Engineer: The target is glutaredoxin from Micrococcaceae: MSEHNASTGEPGKSEKPEEPWSTGLVLVTRPDCHLCAEARNVVVRVTDELGTSWSEVSISDHAELLERFAEEVPVLLIDGVQRDFWTIDEGRLRRLLA

The starting antibody Fv, numbered sequentially along each chain, is: VH: QVQLQESGPGLVKPSETLSLTCTVSGFSISKGAWHWVRQAPGKGLEWLGVILGSGSTKYNTPFTSRLTISVDTSKNQFSLKLSSVTAADTAVYYCARGDKLILEHWGQGTLVTVSS VL: EIVLTQSPDFQSVTPKEKVTITCRASQSIGIYLHWYQQKPDQSPKLLIKHASTLLSGIPSRFSGSGSGTDFTLTINSLEAEDAATYYCQQSWSSHITFGQGTKLEIK

Backbone model:
Amino acid sequence: MSEHNASTGEPGKSEKPEEPWSTGLVLVTRPDCHLCAEARNVVVRVTDELGTSWSEVSISDHAELLERFAEEVPVLLIDGVQRDFWTIDEGRLRRLLA
Amino acid sequence: QVQLQESGPGLVKPSETLSLTCTVSGFSISKGAWHWVRQAPGKGLEWLGVILGSGSTKYNTPFTSRLTISVDTSKNQFSLKLSSVTAADTAVYYCARGDKLILEHWGQGTLVTVSS
Amino acid sequence: EIVLTQSPDFQSVTPKEKVTITCRASQSIGIYLHWYQQKPDQSPKLLIKHASTLLSGIPSRFSGSGSGTDFTLTINSLEAEDAATYYCQQSWSSHITFGQGTKLEIK
Repeated sequence: MSEHNASTGEPGKSEKPEEPWSTGLVLVTRPDCHLCAEARNVVVRVTDELGTSWSEVSISDHAELLERFAEEVPVLLIDGVQRDFWTIDEGRLRRLLA
Repeated sequence: QVQLQESGPGLVKPSETLSLTCTVSGFSISKGAWHWVRQAPGKGLEWLGVILGSGSTKYNTPFTSRLTISVDTSKNQFSLKLSSVTAADTAVYYCARGDKLILEHWGQGTLVTVSS
Repeated sequence: EIVLTQSPDFQSVTPKEKVTITCRASQSIGIYLHWYQQKPDQSPKLLIKHASTLLSGIPSRFSGSGSGTDFTLTINSLEAEDAATYYCQQSWSSHITFGQGTKLEIK
């Protein structure tokens, strides 16, 4: 997973980069999760079709995400905003990325 | 122990809105998944939808235009509103706590009759 | 929509005998199938989750098996108190569905 240009060197900017899930299309998951596997399949299918970049982050690696989303994973974020959860609607995802 | 109790009017007129509340005790509603399920007399179980403590919802497809589920964390309650009811909406309505999508704890149910 | 079809719809059974109830899913759902018991005038009660995991406090005469599309609930030695309607439910999708139910009566 990578952040788009979070460290472009603007004067006065925070020394710490923005969290990886604050921009772009991000799927928040956890280990051993069948809903997460199915959500990943949807994201891969749509993003392959549309040529859109995406990333995956695990709540097991990020305490803030664990606190926010433990009961909602998988969560679909676009620019840090939750747009879907559990079973991801493929048609809605296409519309959100169009 | 988690306990759930449905409450609301037992009789609703056709075309009006069915409104029920589930009061939760023994667990914070801000966590967990909170479901509504109904059962018409002599029929099987029908899932209506779910709300999380965050307010996130999923609704069963036939109900998306008529159903609203809401949560009130200060009262530890969640609610159901079903608009434009007909006789087909006569049922026992259950609230339930889910471990996500597995319904582990159920209320006792309340019969709602839709009749003139 | 994932359709769950139970068989039989109704069964009248002698005490102490073995009872088998099946649930067939319209697509593979892994092990994400759960069984509920509903006695007359009561709310449903979860018996088995994830096809085969028996809930605490449920008698050991109940067992579940299966994966994919075909699932079975078994009662090895039927007791009078087991007279109820049994439902399967899938959680493979967040659009959960129930089977139509199997009513079990004691002769």

Analyst: Every structure and effect here is computed, with nothing measured in a lab.

Engineer: After VH K100G and L101K, does the binder bind the target more or less avidly?

Analyst: Much less avidly, the prediction suggests, so the start remains the incumbent. In CDR-H3, VH Lys100 touches target Glu71 and Trp86 and hydrogen-bonds to the Val73 backbone, while VH Leu101 rests against Trp86. The edited binder cannot be placed reliably, but trading leucine for a charge beside that aromatic ring is plausibly costly.

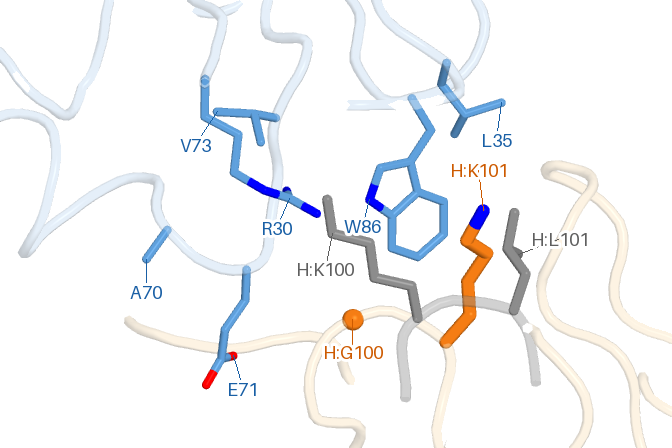
VH K100G and L101K near target Glu71, Val73 and Trp86, with old side chains gray, new ones orange and target residues blue. In every panel, a dashed line is a polar contact in that particular model; the text goes by what most predictions agree on, which may be fewer bonds.

Engineer: If we make VH S56L and K100G, do we lose affinity?

Analyst: No, we gain predicted affinity, and this becomes the incumbent. In CDR-H2, VH Leu56 trades serine's hydrogen bonds to target Glu72 and Gln82 for packing along the strand from Gln82 to Phe85. VH Gly100 gives up most of lysine's contacts but removes a positive charge near target Arg30. Either edit could help, and the previous loss now seems more attributable to VH L101K.

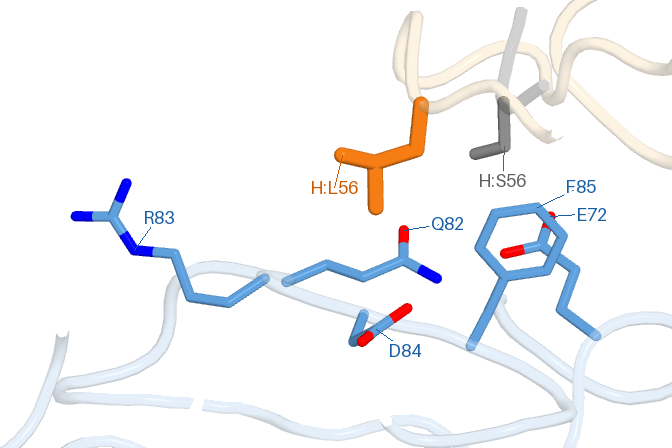
VH S56L beside target Glu72 and Gln82 through Phe85.

Engineer: How's binding affected by VH A33I?

Analyst: Positively, as modelled, so the edit carries forward. In CDR-H1, VH Ala33 reaches only target Trp86, whereas isoleucine also meets loop residues Glu71 and Glu72. The branched side chain probably fills the space better, outweighing losses that include a salt bridge from VH Lys31 to target Glu67.

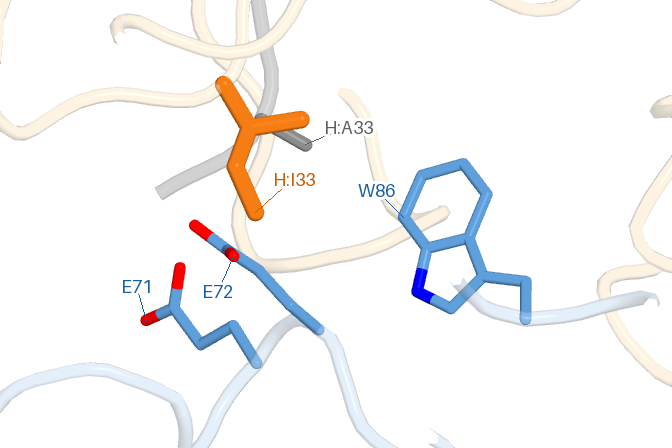
VH A33I with target Glu71, Glu72 and Trp86.

Engineer: What's your best estimate: do VH I33K and VL W92Q strengthen, weaken or preserve binding?

Analyst: They weaken it greatly, by this prediction. VH Lys33 keeps its neighbours and adds a salt bridge to target Glu72. In CDR-L3, however, VL Trp92 lies against target His34 and makes a backbone hydrogen bond to it, while glutamine only grazes that spot. The new charge pair apparently cannot compensate, though either edit may hurt.

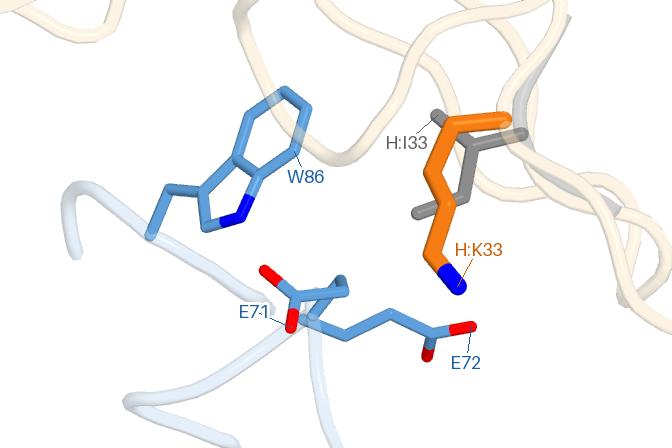
VH I33K with target Glu71, Glu72 and Trp86.

Engineer: Is VH D99R with VL I96L harmful or helpful?

Analyst: Helpful, the prediction says, and both join the incumbent. In CDR-H3, VH Asp99 holds a negative charge near target Glu71; arginine instead packs against that glutamate and forms a salt bridge. Turning repulsion into attraction is the likely explanation, since neither residue at VL 96 makes steady target contact, but this step doesn't separate the edits.

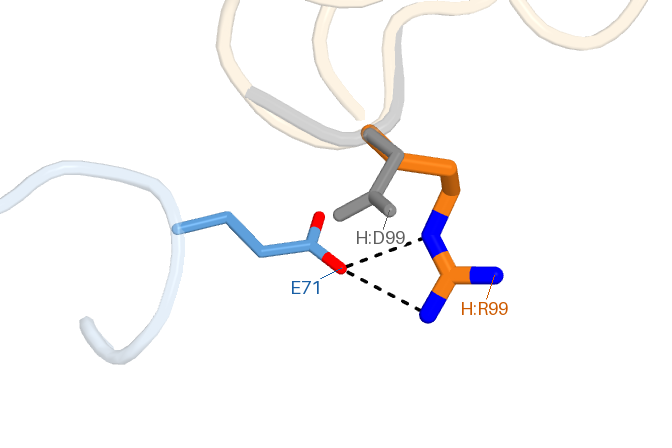
VH D99R beside target Glu71.

Engineer: Give me a call on VH H35V and K58W: keep, cut, or indifferent?

Analyst: Cut; predicted binding worsens sharply. In CDR-H2, VH Lys58 forms a salt bridge with target Asp84 and hydrogen-bonds to the backbone of Phe85 and Thr87. Tryptophan retains only the packing against Phe85. VH Val35 loses histidine's faint touch on target Trp86, and the binder shifts position, perhaps because the lysine was anchoring it.

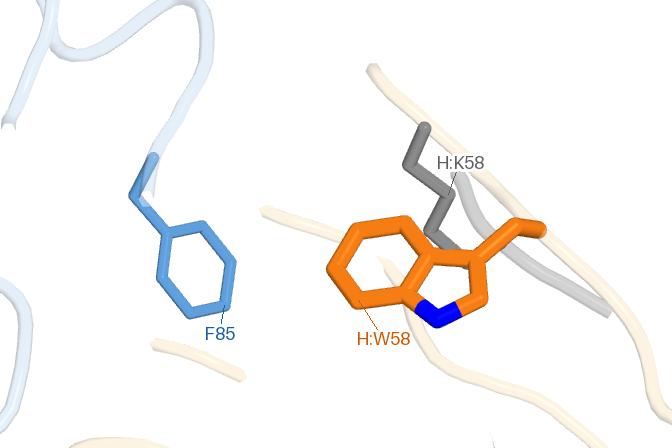
VH K58W beside target Phe85, with the old binder overlaid on the new pose.

Engineer: After VH L56R and R99H, is binding more or less avid?

Analyst: Far less avid, as computed. VH Arg56 hydrogen-bonds to the target's Arg83 backbone, but covers less of the strand and approaches the like charge of target Arg92. VH His99 replaces the salt bridge to target Glu71 with a hydrogen bond. Both changes plausibly worsen the charge match.

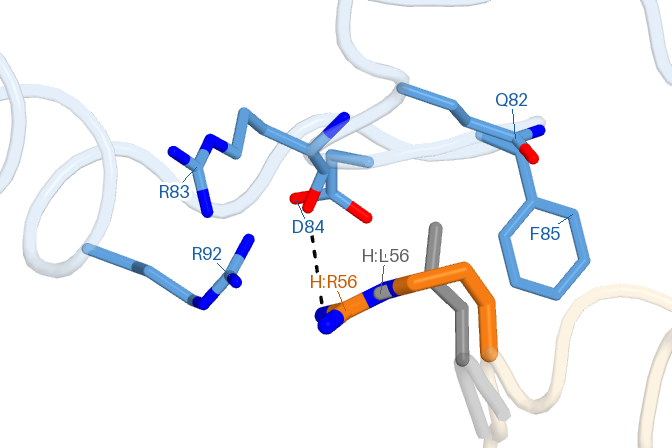
VH L56R with target Gln82 through Phe85 and Arg92.

Engineer: If we pair VH L56R with G100Q instead, do we lose affinity?

Analyst: Yes, predicted affinity falls below the incumbent's. VH Gln100 gains packing against target Glu71 and Trp86 and a hydrogen bond to the Val73 backbone. Yet VH Arg56 again sits near target Arg92 and loses part of leucine's strand contact, which may outweigh those additions.

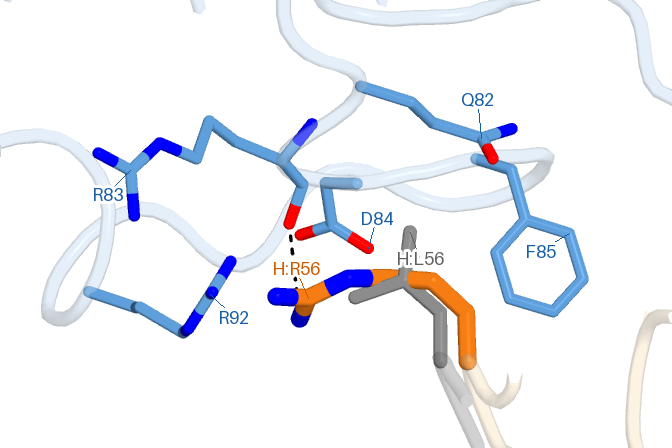
VH L56R alongside target Gln82 through Phe85 and Arg92.

Engineer: How's binding affected by VH L56Q and G100N?

Analyst: Negatively, in the prediction. VH Gln56 touches target Gln82 and Phe85 but no longer Arg83 or Asp84, and VH Asn100 only brushes target Glu71. VH Ile33 and Val50 also lose some contact. No charge is added, so poorer packing may be enough to hurt.

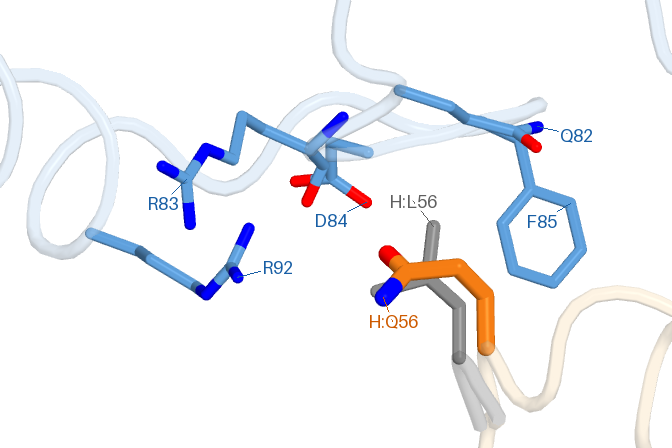
VH L56Q with target Gln82 through Phe85 and Arg92.

Engineer: Would you estimate that VH I33A strengthens, weakens or preserves binding?

Analyst: Weakens, by the computed estimate. Alanine keeps target Trp86 but lets go of Glu71 and Glu72. The salt bridge from VH Lys31 to target Glu67 returns without making up the difference, so this lone reversal supports the value of isoleucine's reach.

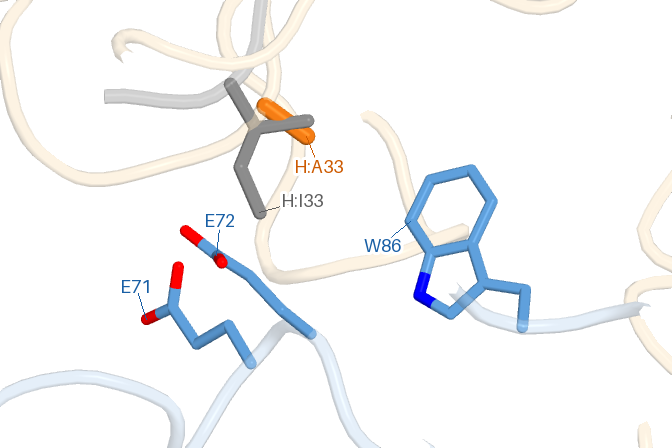
VH I33A with target Glu71, Glu72 and Trp86.

Engineer: Are VH I33K and L52R harmful or helpful?

Analyst: Very harmful to predicted binding. VH Lys33 forms salt bridges with target Glu71 and Glu72 but leaves Trp86. In CDR-H2, VH Arg52 keeps leucine's contacts with target Glu72 and Phe85, adding a Glu72 salt bridge and a Gln82 hydrogen bond. Stripping water from these charges may cost more than pairing them repays.

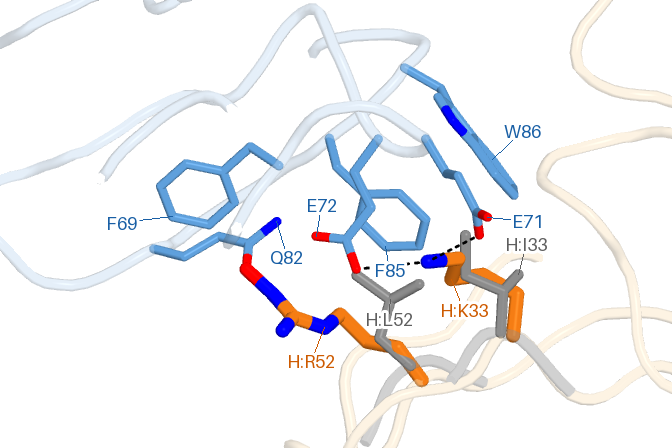
VH I33K and L52R among target Glu71, Glu72, Gln82, Phe85 and Trp86.

Engineer: Your call on VH L52M and VL W92H: keep, cut, or indifferent?

Analyst: Cut; modelled binding drops steeply. VH Met52 retains leucine's contacts and adds target Trp86, while VL His92 loses tryptophan's packing and backbone hydrogen bond with target His34. Both replacements of VL Trp92 so far accompany large losses, which implicates it, although neither is made alone.

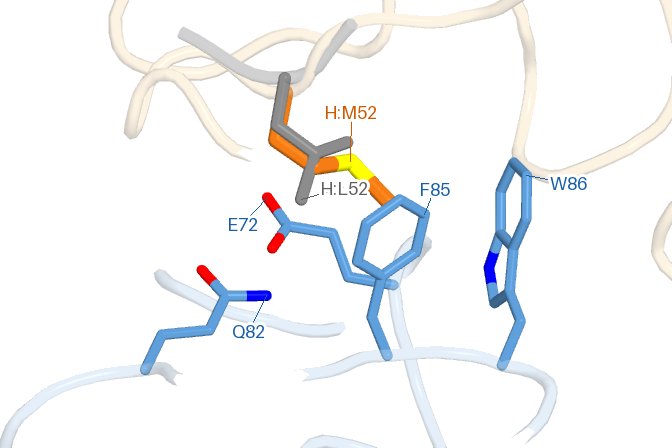
VH L52M with target Glu72, Gln82, Phe85 and Trp86.

Engineer: After VH I33F and G100M, does the binder hold on more or less avidly?

Analyst: Much less avidly, it seems from the prediction. VH Phe33 touches the same residues as isoleucine, and VH Met100 settles against target Glu71 and Trp86. Only the contact between VH Val50 and target Phe85 disappears. The contacts don't explain so large a drop, though crowding is possible.

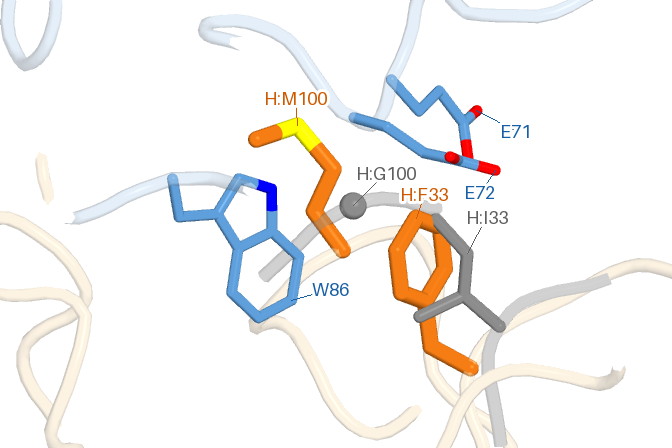
VH I33F and G100M with target Glu71, Glu72 and Trp86.

Engineer: If we make VH L56R and K58R, does affinity suffer?

Analyst: Yes, expected affinity falls a long way. VH Arg58 preserves lysine's salt bridge and hydrogen bonds but stops packing against target Phe85, as does VH Val50. VH Arg56 keeps only Phe85 from leucine's strand contacts and lies near target Arg92. How much the conservative edit contributes is unclear.

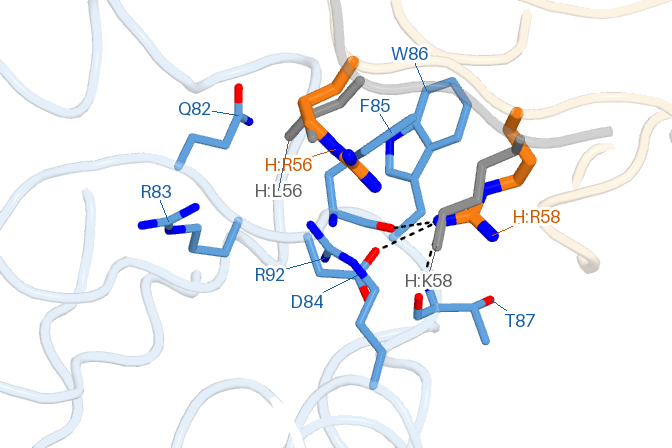
VH L56R and K58R with target Gln82 through Thr87 and Arg92.

Engineer: How's binding affected by VH I33S and R99D?

Analyst: Negatively, as predicted. The small VH Ser33 reaches only target Trp86, and VH Asp99 puts a negative charge back beside target Glu71. New salt bridges, from VH Lys31 to target Glu67 and VH Arg97 to target Glu71, apparently don't cover the loss.

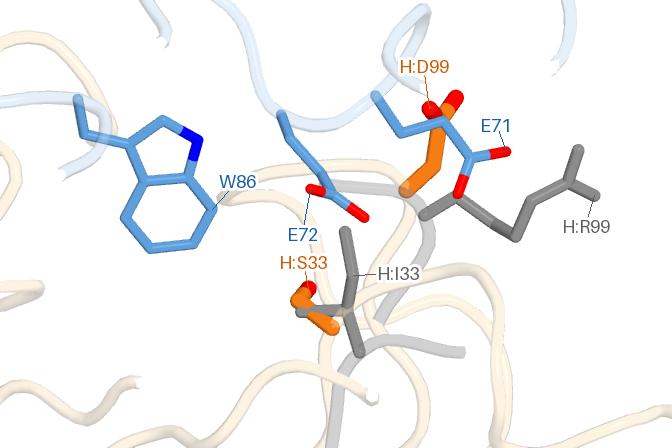
VH I33S and R99D with target Glu71, Glu72 and Trp86.

Engineer: What's your estimate for VH I33Y and L52F: stronger, weaker or preserved binding?

Analyst: Far weaker, by this prediction. VH Tyr33 gains target Phe85 and a hydrogen bond to Gln82 but leaves Glu71, while VH Phe52 exchanges target Glu72 for Gln82. VL Ser91 also loses its backbone hydrogen bond to target His34, suggesting that the rings disturb the fit beyond their own neighbourhood.

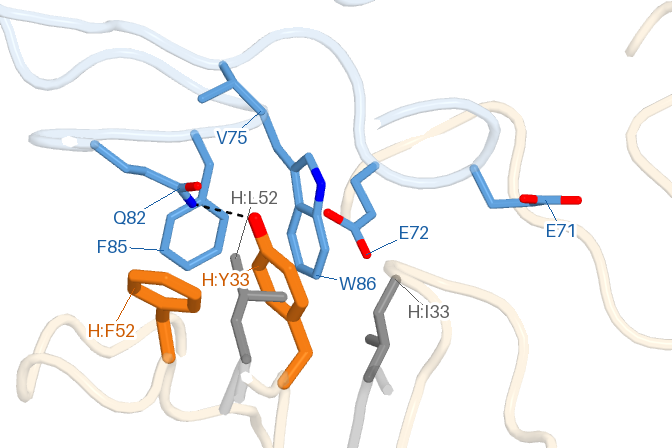
VH I33Y and L52F among target Glu71, Glu72, Gln82, Phe85 and Trp86.

Engineer: Are VL S91G and S94H harmful or helpful?

Analyst: Neither, apparently; predicted binding is about level, and the incumbent stays. In CDR-L3, VL Gly91 keeps the hydrogen bond to target His34, which uses the binder's backbone. VL His94 preserves serine's contact with target Trp86 and hydrogen bond to Thr87, and its extra packing on Thr87 brings no evident gain.

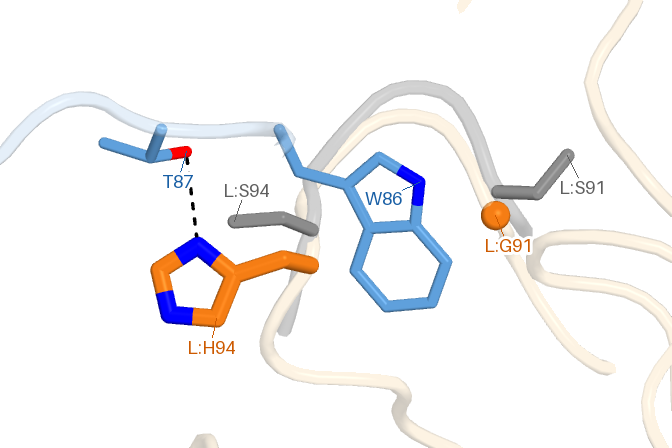
VL S94H and S91G with target Trp86 and Thr87.

Engineer: Give me a call on VH I33F and L52D: keep, cut, or indifferent?

Analyst: Cut; computed binding is much worse. VH Phe33 trades target Glu71 for Phe85. VH Asp52 hydrogen-bonds to target Gln82 but loses Glu72, an unfavourable neighbour for another acid. The salt bridge from VH Arg99 to target Glu71 also breaks, so both bulk and charge may contribute.

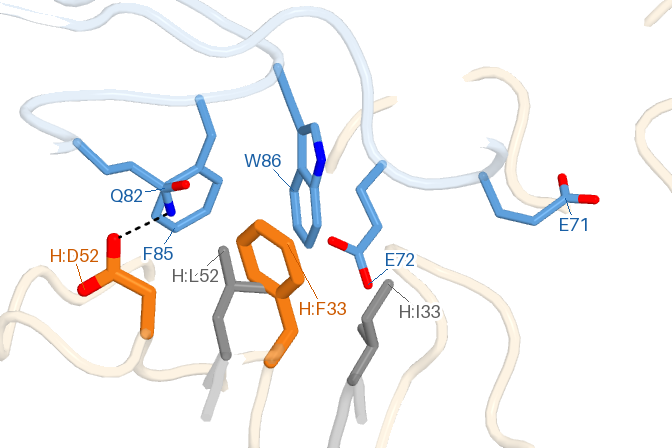
VH I33F and L52D among target Glu71, Glu72, Gln82, Phe85 and Trp86.

Engineer: Which design is best overall?

Analyst: The incumbent from step five, carrying VH A33I, S56L, D99R and K100G with VL I96L. It is predicted to bind far better than the start, with a confidently modelled interface: VH: QVQLQESGPGLVKPSETLSLTCTVSGFSISKGIWHWVRQAPGKGLEWLGVILGSGLTKYNTPFTSRLTISVDTSKNQFSLKLSSVTAADTAVYYCARGRGLILEHWGQGTLVTVSS VL: EIVLTQSPDFQSVTPKEKVTITCRASQSIGIYLHWYQQKPDQSPKLLIKHASTLLSGIPSRFSGSGSGTDFTLTINSLEAEDAATYYCQQSWSSHLTFGQGTKLEIK

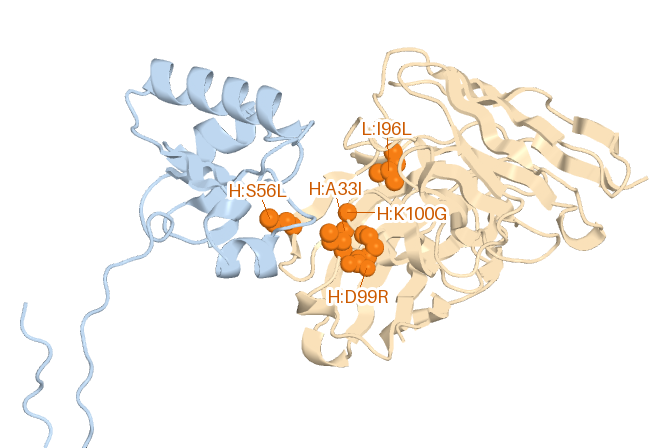
The whole final complex, with the target pale blue, the binder pale orange and side chains that differ from the start as orange spheres.

Engineer: What does this target want from a binder?

Analyst: The predictions favor aliphatic side chains around target Phe85 and Trp86. VH Ile33, the only gain isolated by a single edit, spans target Glu71, Glu72 and Trp86. VH Leu56 follows the target's strand, and VH Val50, Leu52 and Leu101 complete the patch.

They favor positive charge at particular sites: VH Arg99 facing target Glu71, and VH Lys58 facing target Asp84. VL Tyr32 and Trp92 hold target His34, and VL Ser94 hydrogen-bonds to target Thr87. Glycine suffices at VH 100, and VL 91 and 94 tolerate some change.

With the caution that most evidence comes from paired edits, they disfavor small, charged or aromatic residues at VH 33, arginine or glutamine at VH 56, an acid at VH 99, and replacing VH Leu52, VH Lys58, VH Leu101 or VL Trp92. Extra salt bridges seem a poor trade when they come at the expense of close nonpolar packing.